Scientist: The target is an HD domain-containing protein from Xanthomonadaceae: MSLVLPAASAAVPSADDAALGVLAAALDQRDPGTGAHCDRVGQLAALVGTHCDLDRRALGDLALAARFHDVGKIGIPDDVLLASRALGAEDWDVMRTHVVRGERLFLATAREDAGRVARLIRHHHEAVDGSGYPDGLRGAQIPLECRVLSLVDAFDAMTSQRPYRAPMPVRDAMRRLGDAVGHQLDADVFAVFERLLPRVQALLA

The starting nanobody, numbered sequentially along its chain: EVQLVESGGGLVQAGGSLRLSCVASGITIGNRRQAWYRQPPGNERDWVATIWGSGTRYADSVKGRFTVSRDNAKNTLYLQMNSLEPEDTATYYCWDRDDLIWGQGTLVTVSS

The two are predicted to dock like this:
Amino acid sequence: MSLVLPAASAAVPSADDAALGVLAAALDQRDPGTGAHCDRVGQLAALVGTHCDLDRRALGDLALAARFHDVGKIGIPDDVLLASRALGAEDWDVMRTHVVRGERLFLATAREDAGRVARLIRHHHEAVDGSGYPDGLRGAQIPLECRVLSLVDAFDAMTSQRPYRAPMPVRDAMRRLGDAVGHQLDADVFAVFERLLPRVQALLA
Amino acid sequence: EVQLVESGGGLVQAGGSLRLSCVASGITIGNRRQAWYRQPPGNERDWVATIWGSGTRYADSVKGRFTVSRDNAKNTLYLQMNSLEPEDTATYYCWDRDDLIWGQGTLVTVSS
């Protein structure tokens, strides 16, 4: 009598994986192109995070945070998210809550890693000089995963194809990232990214 | 091409007020994250204030004295500086957080 089940058939997700799949699909419907952006950011984050000595668990947390850093936009009303003109003060207060909304959404998955990943989602708009949000964390108060994510997200936003905007040349993007060091971006993470640039370009070719 | 041009700097006596402007071109500022920084002589740039829509944050050293705002119709970011002190003497820069670009700066000198 065998107690061993047959080899799993292809790609039946667990309940935990299914929840993430639903969140990813919902976000992509709200903001088309988000999937490709998050895939590129995830690849860059894995490369840079490895060279910032993040351990295997932290790299896993970073990968999920990269996929879901903007998931809180699901909860932003259409008249705020999609109607950028004529936004009032209260509309912008609502928009910046996407990090807290994303934190709540990821916590609601009840995954083993939910707390760690939700924290990264919450803080992915912090700036190393304390000028960011929601908490105004400074320097090392910001999780290293967030400091990696912030840099690679900014790089992808400048260098990838966007509606109504040509991609910025890599040299120009690197200069702008360098100008943000010590203010928005972590200096050590930038040094790693700069050293890895040939591999970054090969990865995205 | 994105450009940010600051203006409105000058010499002002302690206790006085000044309003700085930062005119943007090549972008529409209404939904962007922008900030003011200042660089005192011989020092690094220090964060002053951030705005995204109507949401704002201020450095402790300027809270209650400075107000950041913007006029989307004029594509212009403002910094209203009241109760100026000699320690506020600096070159003031606007910063676009989304495109990571600095303006060229405008000098403010506060005399005692």
């Amino acid at each position: 009598m065998s107690l061993v089940l047959p080899a799993a058939s292809a790609a039946v997700p667990s309940a935990d994986d299914a929840a993430l799949g639903v969140l990813a699909a919902a976000l992509d419907q709200r903001d088309p192109g988000t999937g490709a952006h998050c895939d590129r950011v995830g690849q860059l984050a894995a490369l840079v995070g490895t060279h910032c000595d993040l351990d295997r668990r932290a790299l896993g947390d970073l990968a999920l945070a990269a996929r879901f850093h903007d998931v809180g936009k699901i909860g932003i009303p259409d008249d705020v998210l999609l109607a950028s003109r004529a936004l009032g003060a209260e509309d912008w207060d609502v928009m910046r809550t996407h990090v807290v909304r994303g934190e709540r959404l990821f916590l609601a998955t009840a995954r083993e890693d939910a707390g760690r990943v939700a924290r990264l989602i919450r803080h992915h708009h912090e700036a190393v000089d304390g000028s960011g949000y929601p908490d105004g964390l400074r320097g090392a108060q910001i999780p290293l995963e967030c400091r990696v994510l912030s840099l690679v997200d900014a790089f992808d936003a400048m260098t990838s194809q966007r509606p109504y905007r040509a991609p910025m040349p890599v040299r120009d993007a690197m200069r702008r990232l360098g100008d943000a060091v010590g203010h928005q971006l972590d200096a050590d993470v930038f040094a790693v990214f700069e050293r890895l640039l040939p591999r970054v370009q090969a990865l995205l070719a | 091409e994105v450009q940010l041009v600051e203006s409105g700097g000058g010499l002002v006596q302690a206790g006085g007020s000044l309003r700085l402007s930062c005119v943007a071109s090549g972008i529409t500022i209404g939904n962007r994250r922008q900030a003011w920084y200042r660089q005192p002589p011989g020092n690094e740039r220090d964060w002053v204030a951030t705005i995204w829509g109507s949401g704002t944050r201020y450095a402790d050293s300027v809270k209650g004295r400075f107000t950041v705002s913007r006029d989307n119709a004029k594509n212009t970011l403002y910094l209203q500086m009241n109760s100026l002190e000699p320690e506020d003497t600096a070159t003031y820069y606007c910063w676009d957080r989304d495109d990571l670009i600095w303006g060229q700066g405008t000098l403010v000198t506060v005399s005692s």

Colleague: All structures and binding effects here are predicted rather than measured.

Scientist: The first trial is Gly30→Leu + Leu100→Ile. Binder Gly30 in CDR1 grazes target Trp92, while Leu100 in CDR3 nestles against target Met158, Arg176, Leu177 and Ala180.

Colleague: It underperforms the starting design in silico, with no reliable pose. Isoleucine's early branch may fit that helical pocket poorly, or CDR1 may need glycine's flexibility. The start remains the reference.

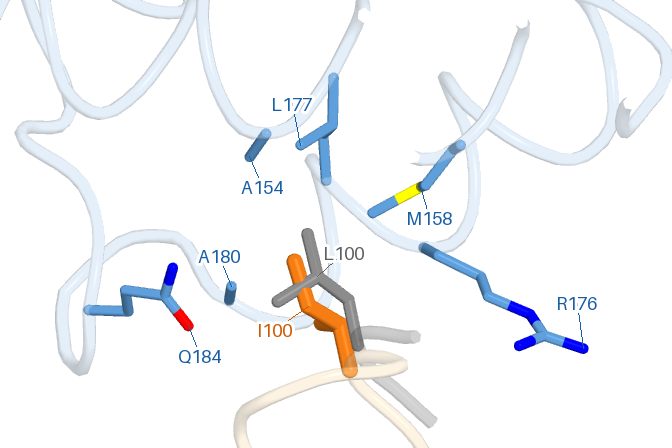
Leu100→Ile near target Met158 and Leu177, with the old side chain gray, the new orange and target residues blue. In every panel, a dashed line is a polar contact in that particular model; some don't hold up in repeat predictions, and the text doesn't count them.

Scientist: And Arg57→His + Arg97→Gln? Arg57 in CDR2 hydrogen-bonds to target Gly132's backbone, and Arg97 in CDR3 to target Gln184 and His125's backbone.

Colleague: Predicted affinity is about the same, so the reference stays. His57 makes no lasting contact, Gln97 only brushes the target, and binder Arg33 loses its hydrogen bonds. Those bonds seem dispensable here.

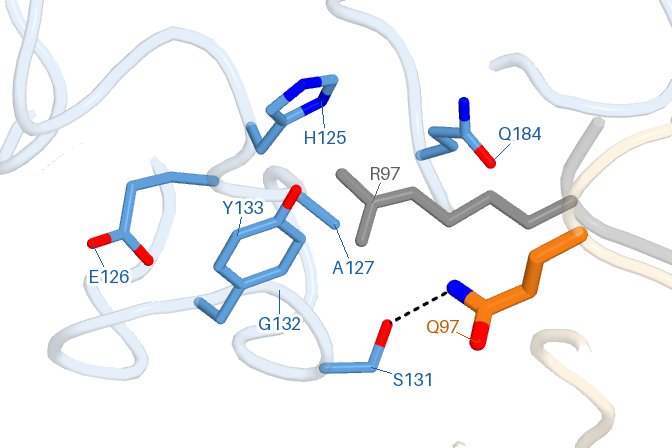
Arg97→Gln near target His125 and Gln184.

Scientist: What about Asn31→Tyr + Gly55→Met? Asn31 rests on target Trp92, and Gly55 skims target Asp93.

Colleague: It scores level with the reference and is not kept. Tyr31 adds target Gly88 and Ala89, and Met55 reaches target Arg96, but binder Arg33 loses its contacts, perhaps cancelling any gain.

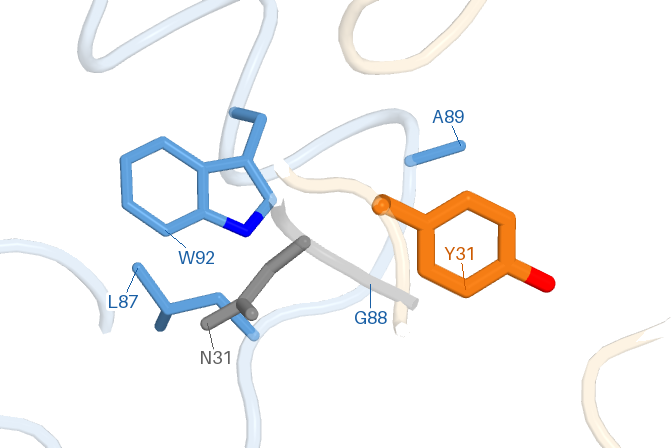
Asn31→Tyr near target Gly88, Ala89 and Trp92, with the old binder overlaid on the new pose.

Scientist: Next is Gly53→Met + Leu100→Trp. Gly53 lightly touches target Trp92, and Leu100 occupies the pocket.

Colleague: The pair is computed to be unfavorable, and its placement is uncertain. Either larger side chain could crowd the interface.

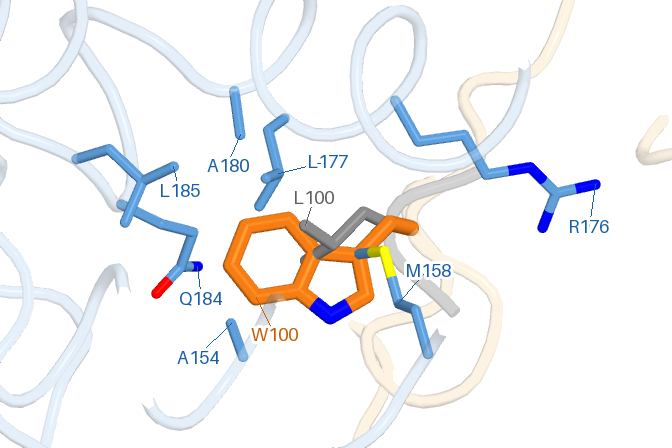
Leu100→Trp near target Met158, Leu177 and Ala180.

Scientist: How about Arg97→Phe + Asp99→Glu? Arg97 bonds to target His125 and Gln184, and Asp99 forms a salt bridge with target Arg165.

Colleague: This outperforms the reference in silico and replaces it. Phe97 lies against target Ser131 and Gln184, its backbone bonding to the latter. Glu99 bridges both target Arg165 and Arg176. Aromatic packing, glutamate's longer reach or both could be responsible.

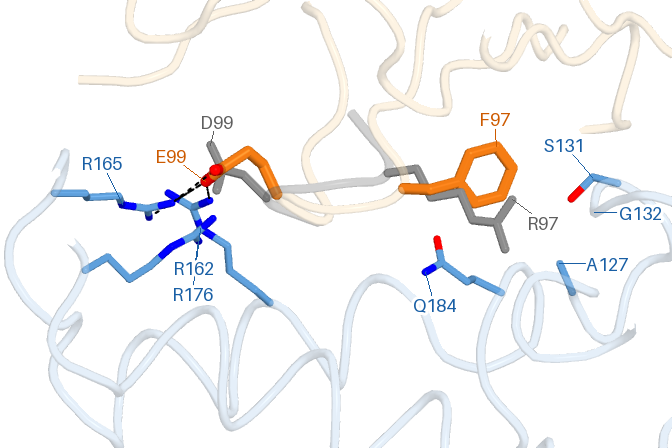
Arg97→Phe + Asp99→Glu near target Ser131, Arg165, Arg176 and Gln184.

Scientist: Then Trp52→Tyr + Ser54→Ala, in CDR2? Trp52 sits against target Thr97 and Tyr133, while Ser54 has no stable partner.

Colleague: Predicted affinity is much higher, making this the reference, with the Phe97 and Glu99 changes retained. Tyr52 keeps the same partners and Ala54 just grazes target Asp93, so the contacts don't explain the gain.

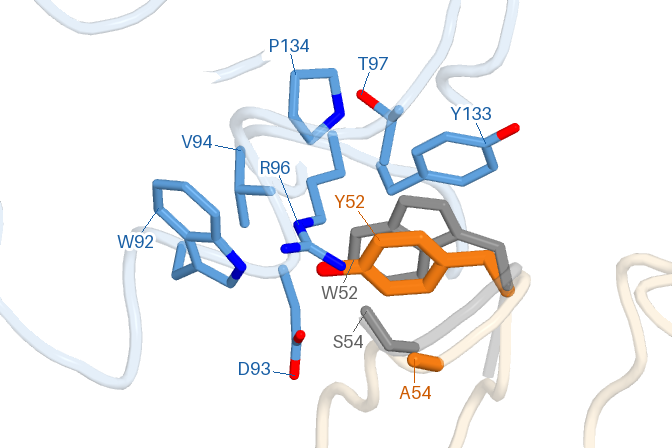
Trp52→Tyr + Ser54→Ala near target Asp93, Thr97 and Tyr133.

Scientist: What of Arg57→Ala + Phe97→Tyr? Arg57 now bonds to the backbones of target Gly130 and Gly132, and Phe97 covers target Ser131 and Gln184.

Colleague: It scores far below the reference. Tyr97 hydrogen-bonds to target Ser131, but binder Thr50 loses its bond there and Ala57 has no steady contact. A weaker hold on that loop may be the cost.

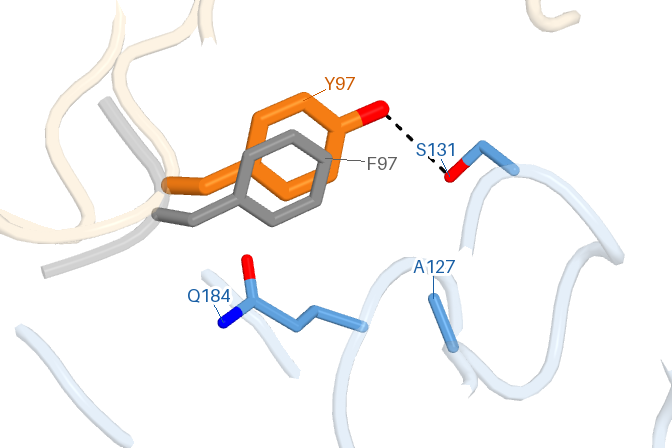
Phe97→Tyr near target Ser131 and Gln184.

Scientist: And Arg57→Asp + Phe97→Asp, at those same loop contacts?

Colleague: In silico it underperforms badly, without a trustworthy pose. Aspartate cannot donate hydrogen bonds to backbone carbonyls or supply a ring's surface, and either loss could matter.

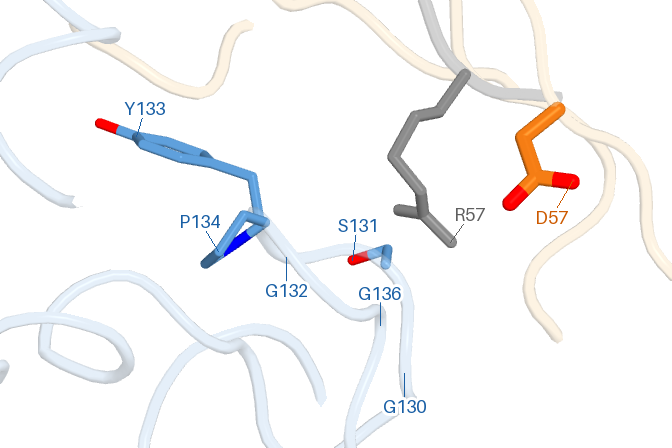
Arg57→Asp near target Gly130 and Gly132.

Scientist: Suppose that pair becomes neutral amides, Arg57→Gln + Phe97→Asn?

Colleague: Predicted affinity is again far lower, and the pose is unresolved. Added negative charge is therefore unlikely to be the whole explanation for the aspartates.

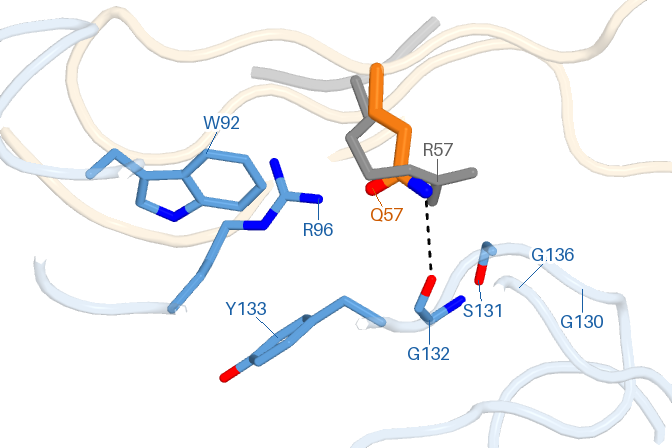
Arg57→Gln near target Gly130, Gly132 and Tyr133.

Scientist: What about Arg57→Lys + Asp98→Gly? Arg57 holds the target's loop backbone, while Asp98 in CDR3 has no regular partner.

Colleague: This is computed to be strongly unfavorable, with no dependable pose. Lysine keeps the charge but lacks arginine's forked bonding group, and glycine may loosen CDR3.

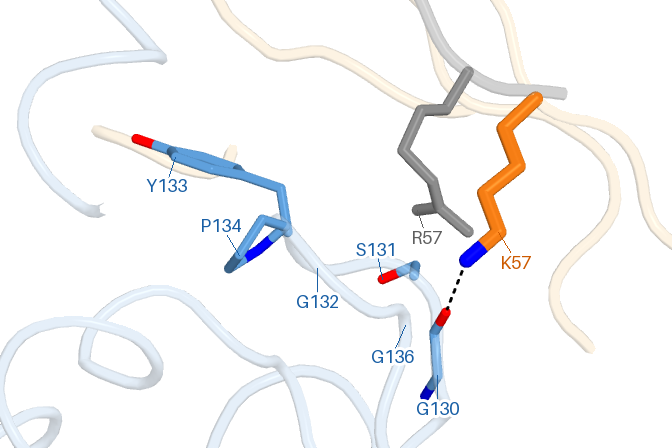
Arg57→Lys near target Gly130 and Gly132.

Scientist: Next, Tyr52→Arg + Ile101→Val. Tyr52 rests on target Thr97 and Tyr133, and Ile101 in CDR3 on target Arg176.

Colleague: The design scores well below the reference. Arg52 hydrogen-bonds to target His98, Tyr133 and Met95's backbone, while the shorter Val101 loses contact. The new bonds apparently don't repay the lost packing.

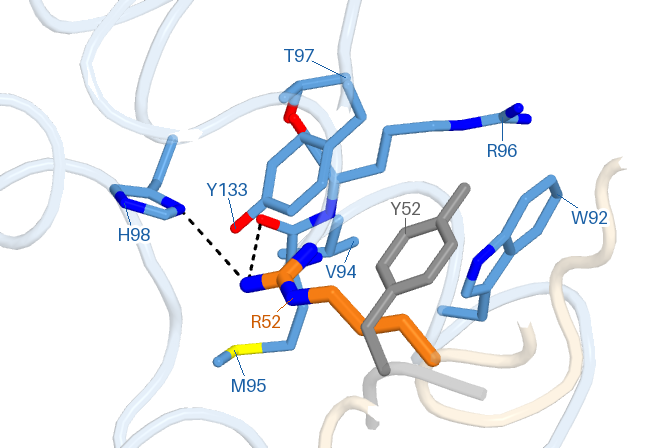
Tyr52→Arg near target Met95, His98 and Tyr133.

Scientist: And Ala54→Ser + Trp95→Asn? Ala54 skims target Asp93, while Trp95 in CDR3 leans on target Ala180 and bonds to target Gln184.

Colleague: Predicted affinity is much lower, and no convincing pose emerges. Earlier designs dock with Ser54, so losing tryptophan's broad surface is the likelier cause, though it isn't isolated.

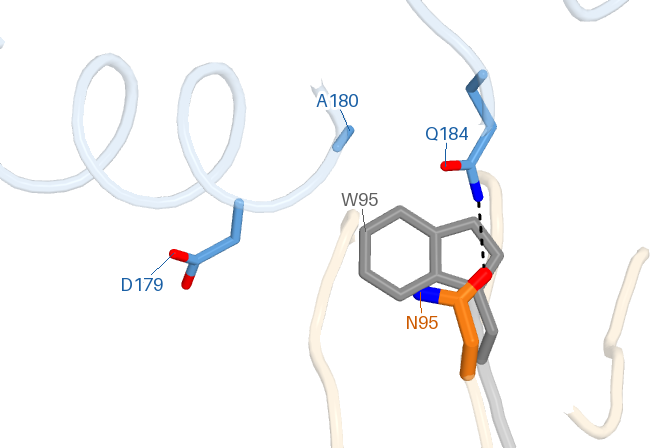
Trp95→Asn near target Ala180 and Gln184.

Scientist: How does Arg33→Gln + Phe97→Leu fare? Arg33 in CDR1 bonds to target His125 and lies along target Tyr133, and Phe97 spans target Ser131 and Gln184.

Colleague: It underperforms by a wide margin in silico. Gln33 keeps only target Tyr133, and Leu97 only target Gln184. Both smaller side chains may leave gaps.

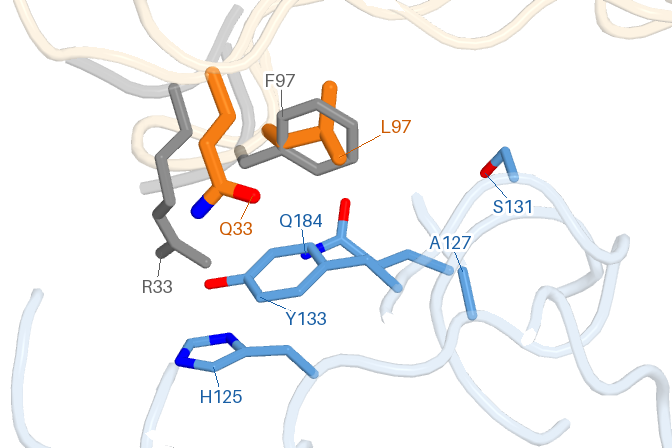
Arg33→Gln + Phe97→Leu near target His125, Ser131, Tyr133 and Gln184.

Scientist: Then Arg33→Lys + Leu100→Met, at the target's His125 contact and helical pocket?

Colleague: That scores below the reference. Lys33 preserves arginine's contacts, and Met100 additionally reaches target Ala154, Gln184 and Leu185. The contacts offer no explanation, although methionine's flexibility might carry a cost.

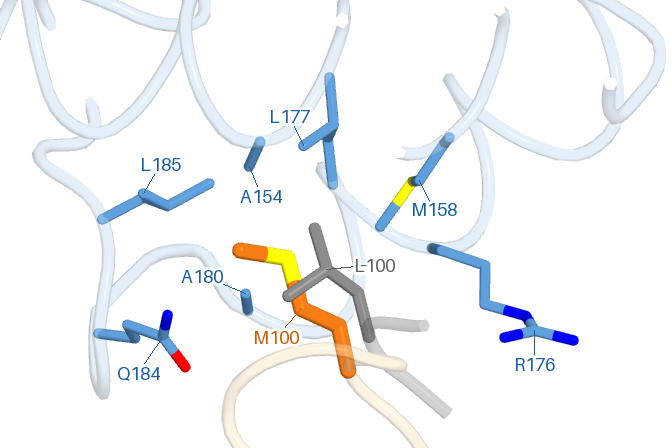
Leu100→Met near target Ala154, Met158 and Leu185.

Scientist: What about Arg33→Tyr + Arg57→Pro? These arginines engage target His125 and the target's Gly130 and Gly132 backbones, respectively.

Colleague: The combination is computed to be highly unfavorable and cannot be placed reliably. Both long hydrogen-bond donors are gone, and proline may distort the binder's backbone.

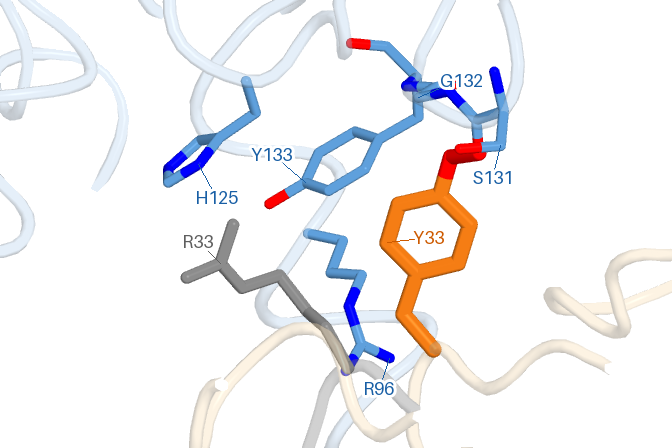
Arg33→Tyr near target His125 and Tyr133.

Scientist: And Tyr52→Ser + Gly55→Met? Tyr52 contacts target Thr97 and Tyr133, with Gly55 just touching target Asp93.

Colleague: Predicted affinity is far lower. Ser52 engages target Arg96 instead, Met55 makes only glancing contact, and binder Arg33 and Thr50 lose their bonds. Met55 was tolerated in an earlier pairing, which points tentatively to the missing ring.

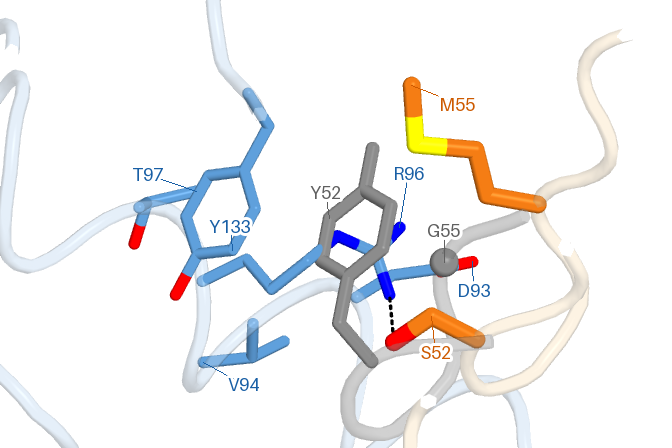
Tyr52→Ser + Gly55→Met near target Asp93, Arg96 and Tyr133.

Scientist: What of Gly55→Tyr + Leu100→Tyr, with Gly55 beside target Asp93 and Leu100 in the pocket?

Colleague: It scores far below the reference. Tyr55 meets target Arg96, and Tyr100 extends its packing and bonds to target Gln184, but binder Arg33 keeps only a backbone bond to target His125. The added bulk may shift the binder.

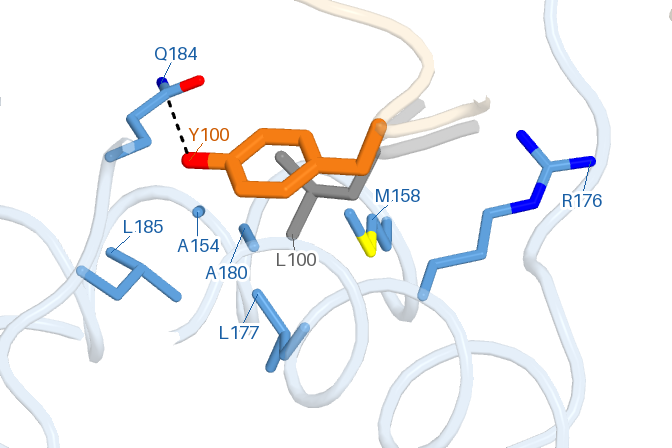
Leu100→Tyr near target Met158, Gln184 and Leu185.

Scientist: And Tyr52→Leu + Arg57→Tyr? Tyr52 lies on target Thr97 and Tyr133, and Arg57 bonds to the neighboring loop's backbone.

Colleague: In silico, this underperforms heavily. Leu52 trades target Thr97 for Arg96, which Tyr57 also engages, while binder Arg33 and Thr50 lose their bonds. CDR2 seems to slip from the loop.

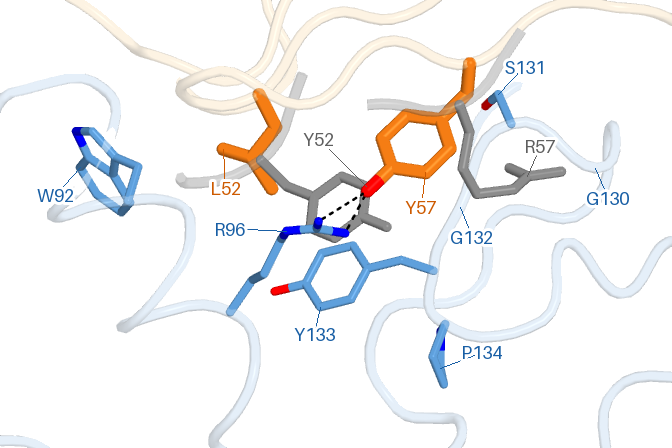
Tyr52→Leu + Arg57→Tyr near target Arg96, Gly132 and Tyr133.

Scientist: Which design is best overall?

Colleague: The one carrying Trp52→Tyr + Ser54→Ala + Arg97→Phe + Asp99→Glu. It scores far above the start, with a confidently modelled interface: EVQLVESGGGLVQAGGSLRLSCVASGITIGNRRQAWYRQPPGNERDWVATIYGAGTRYADSVKGRFTVSRDNAKNTLYLQMNSLEPEDTATYYCWDFDELIWGQGTLVTVSS

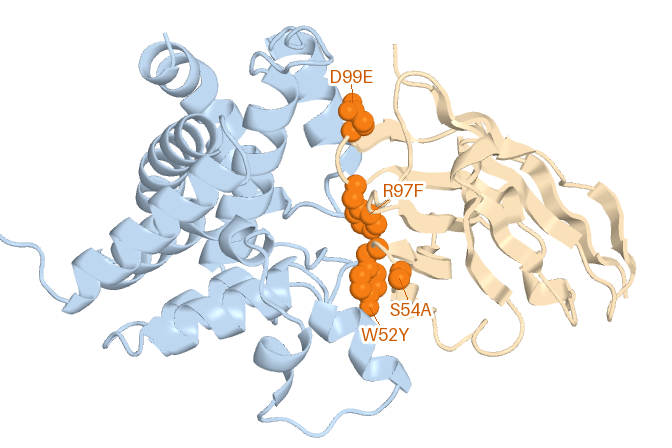
The final complex, target pale blue and binder pale orange, with changed side chains as orange spheres.

Scientist: So what does this target want from a binder?

Colleague: Changes came in pairs, so individual preferences are inferred. In CDR3, the predictions favor leucine at 100 for the helical pocket, Trp95 and Phe97 around target Gln184, Ile101 against target Arg176, and glutamate at 99 to reach target Arg165 and Arg176.

For the target loops spanning His125 to Tyr133, they favor tyrosine at 52, accompanied by Ala54, and long hydrogen-bond donors in Arg33 and Arg57, although Arg57 was replaceable in an early pairing. Binder Thr50 and the framework's Tyr37, Trp47 and Trp102 add contacts but were never varied.

The predictions argue against enlarging or reshaping Leu100, removing the rings at 52, 95 or 97, and adding contacts at the expense of the hold on those loops.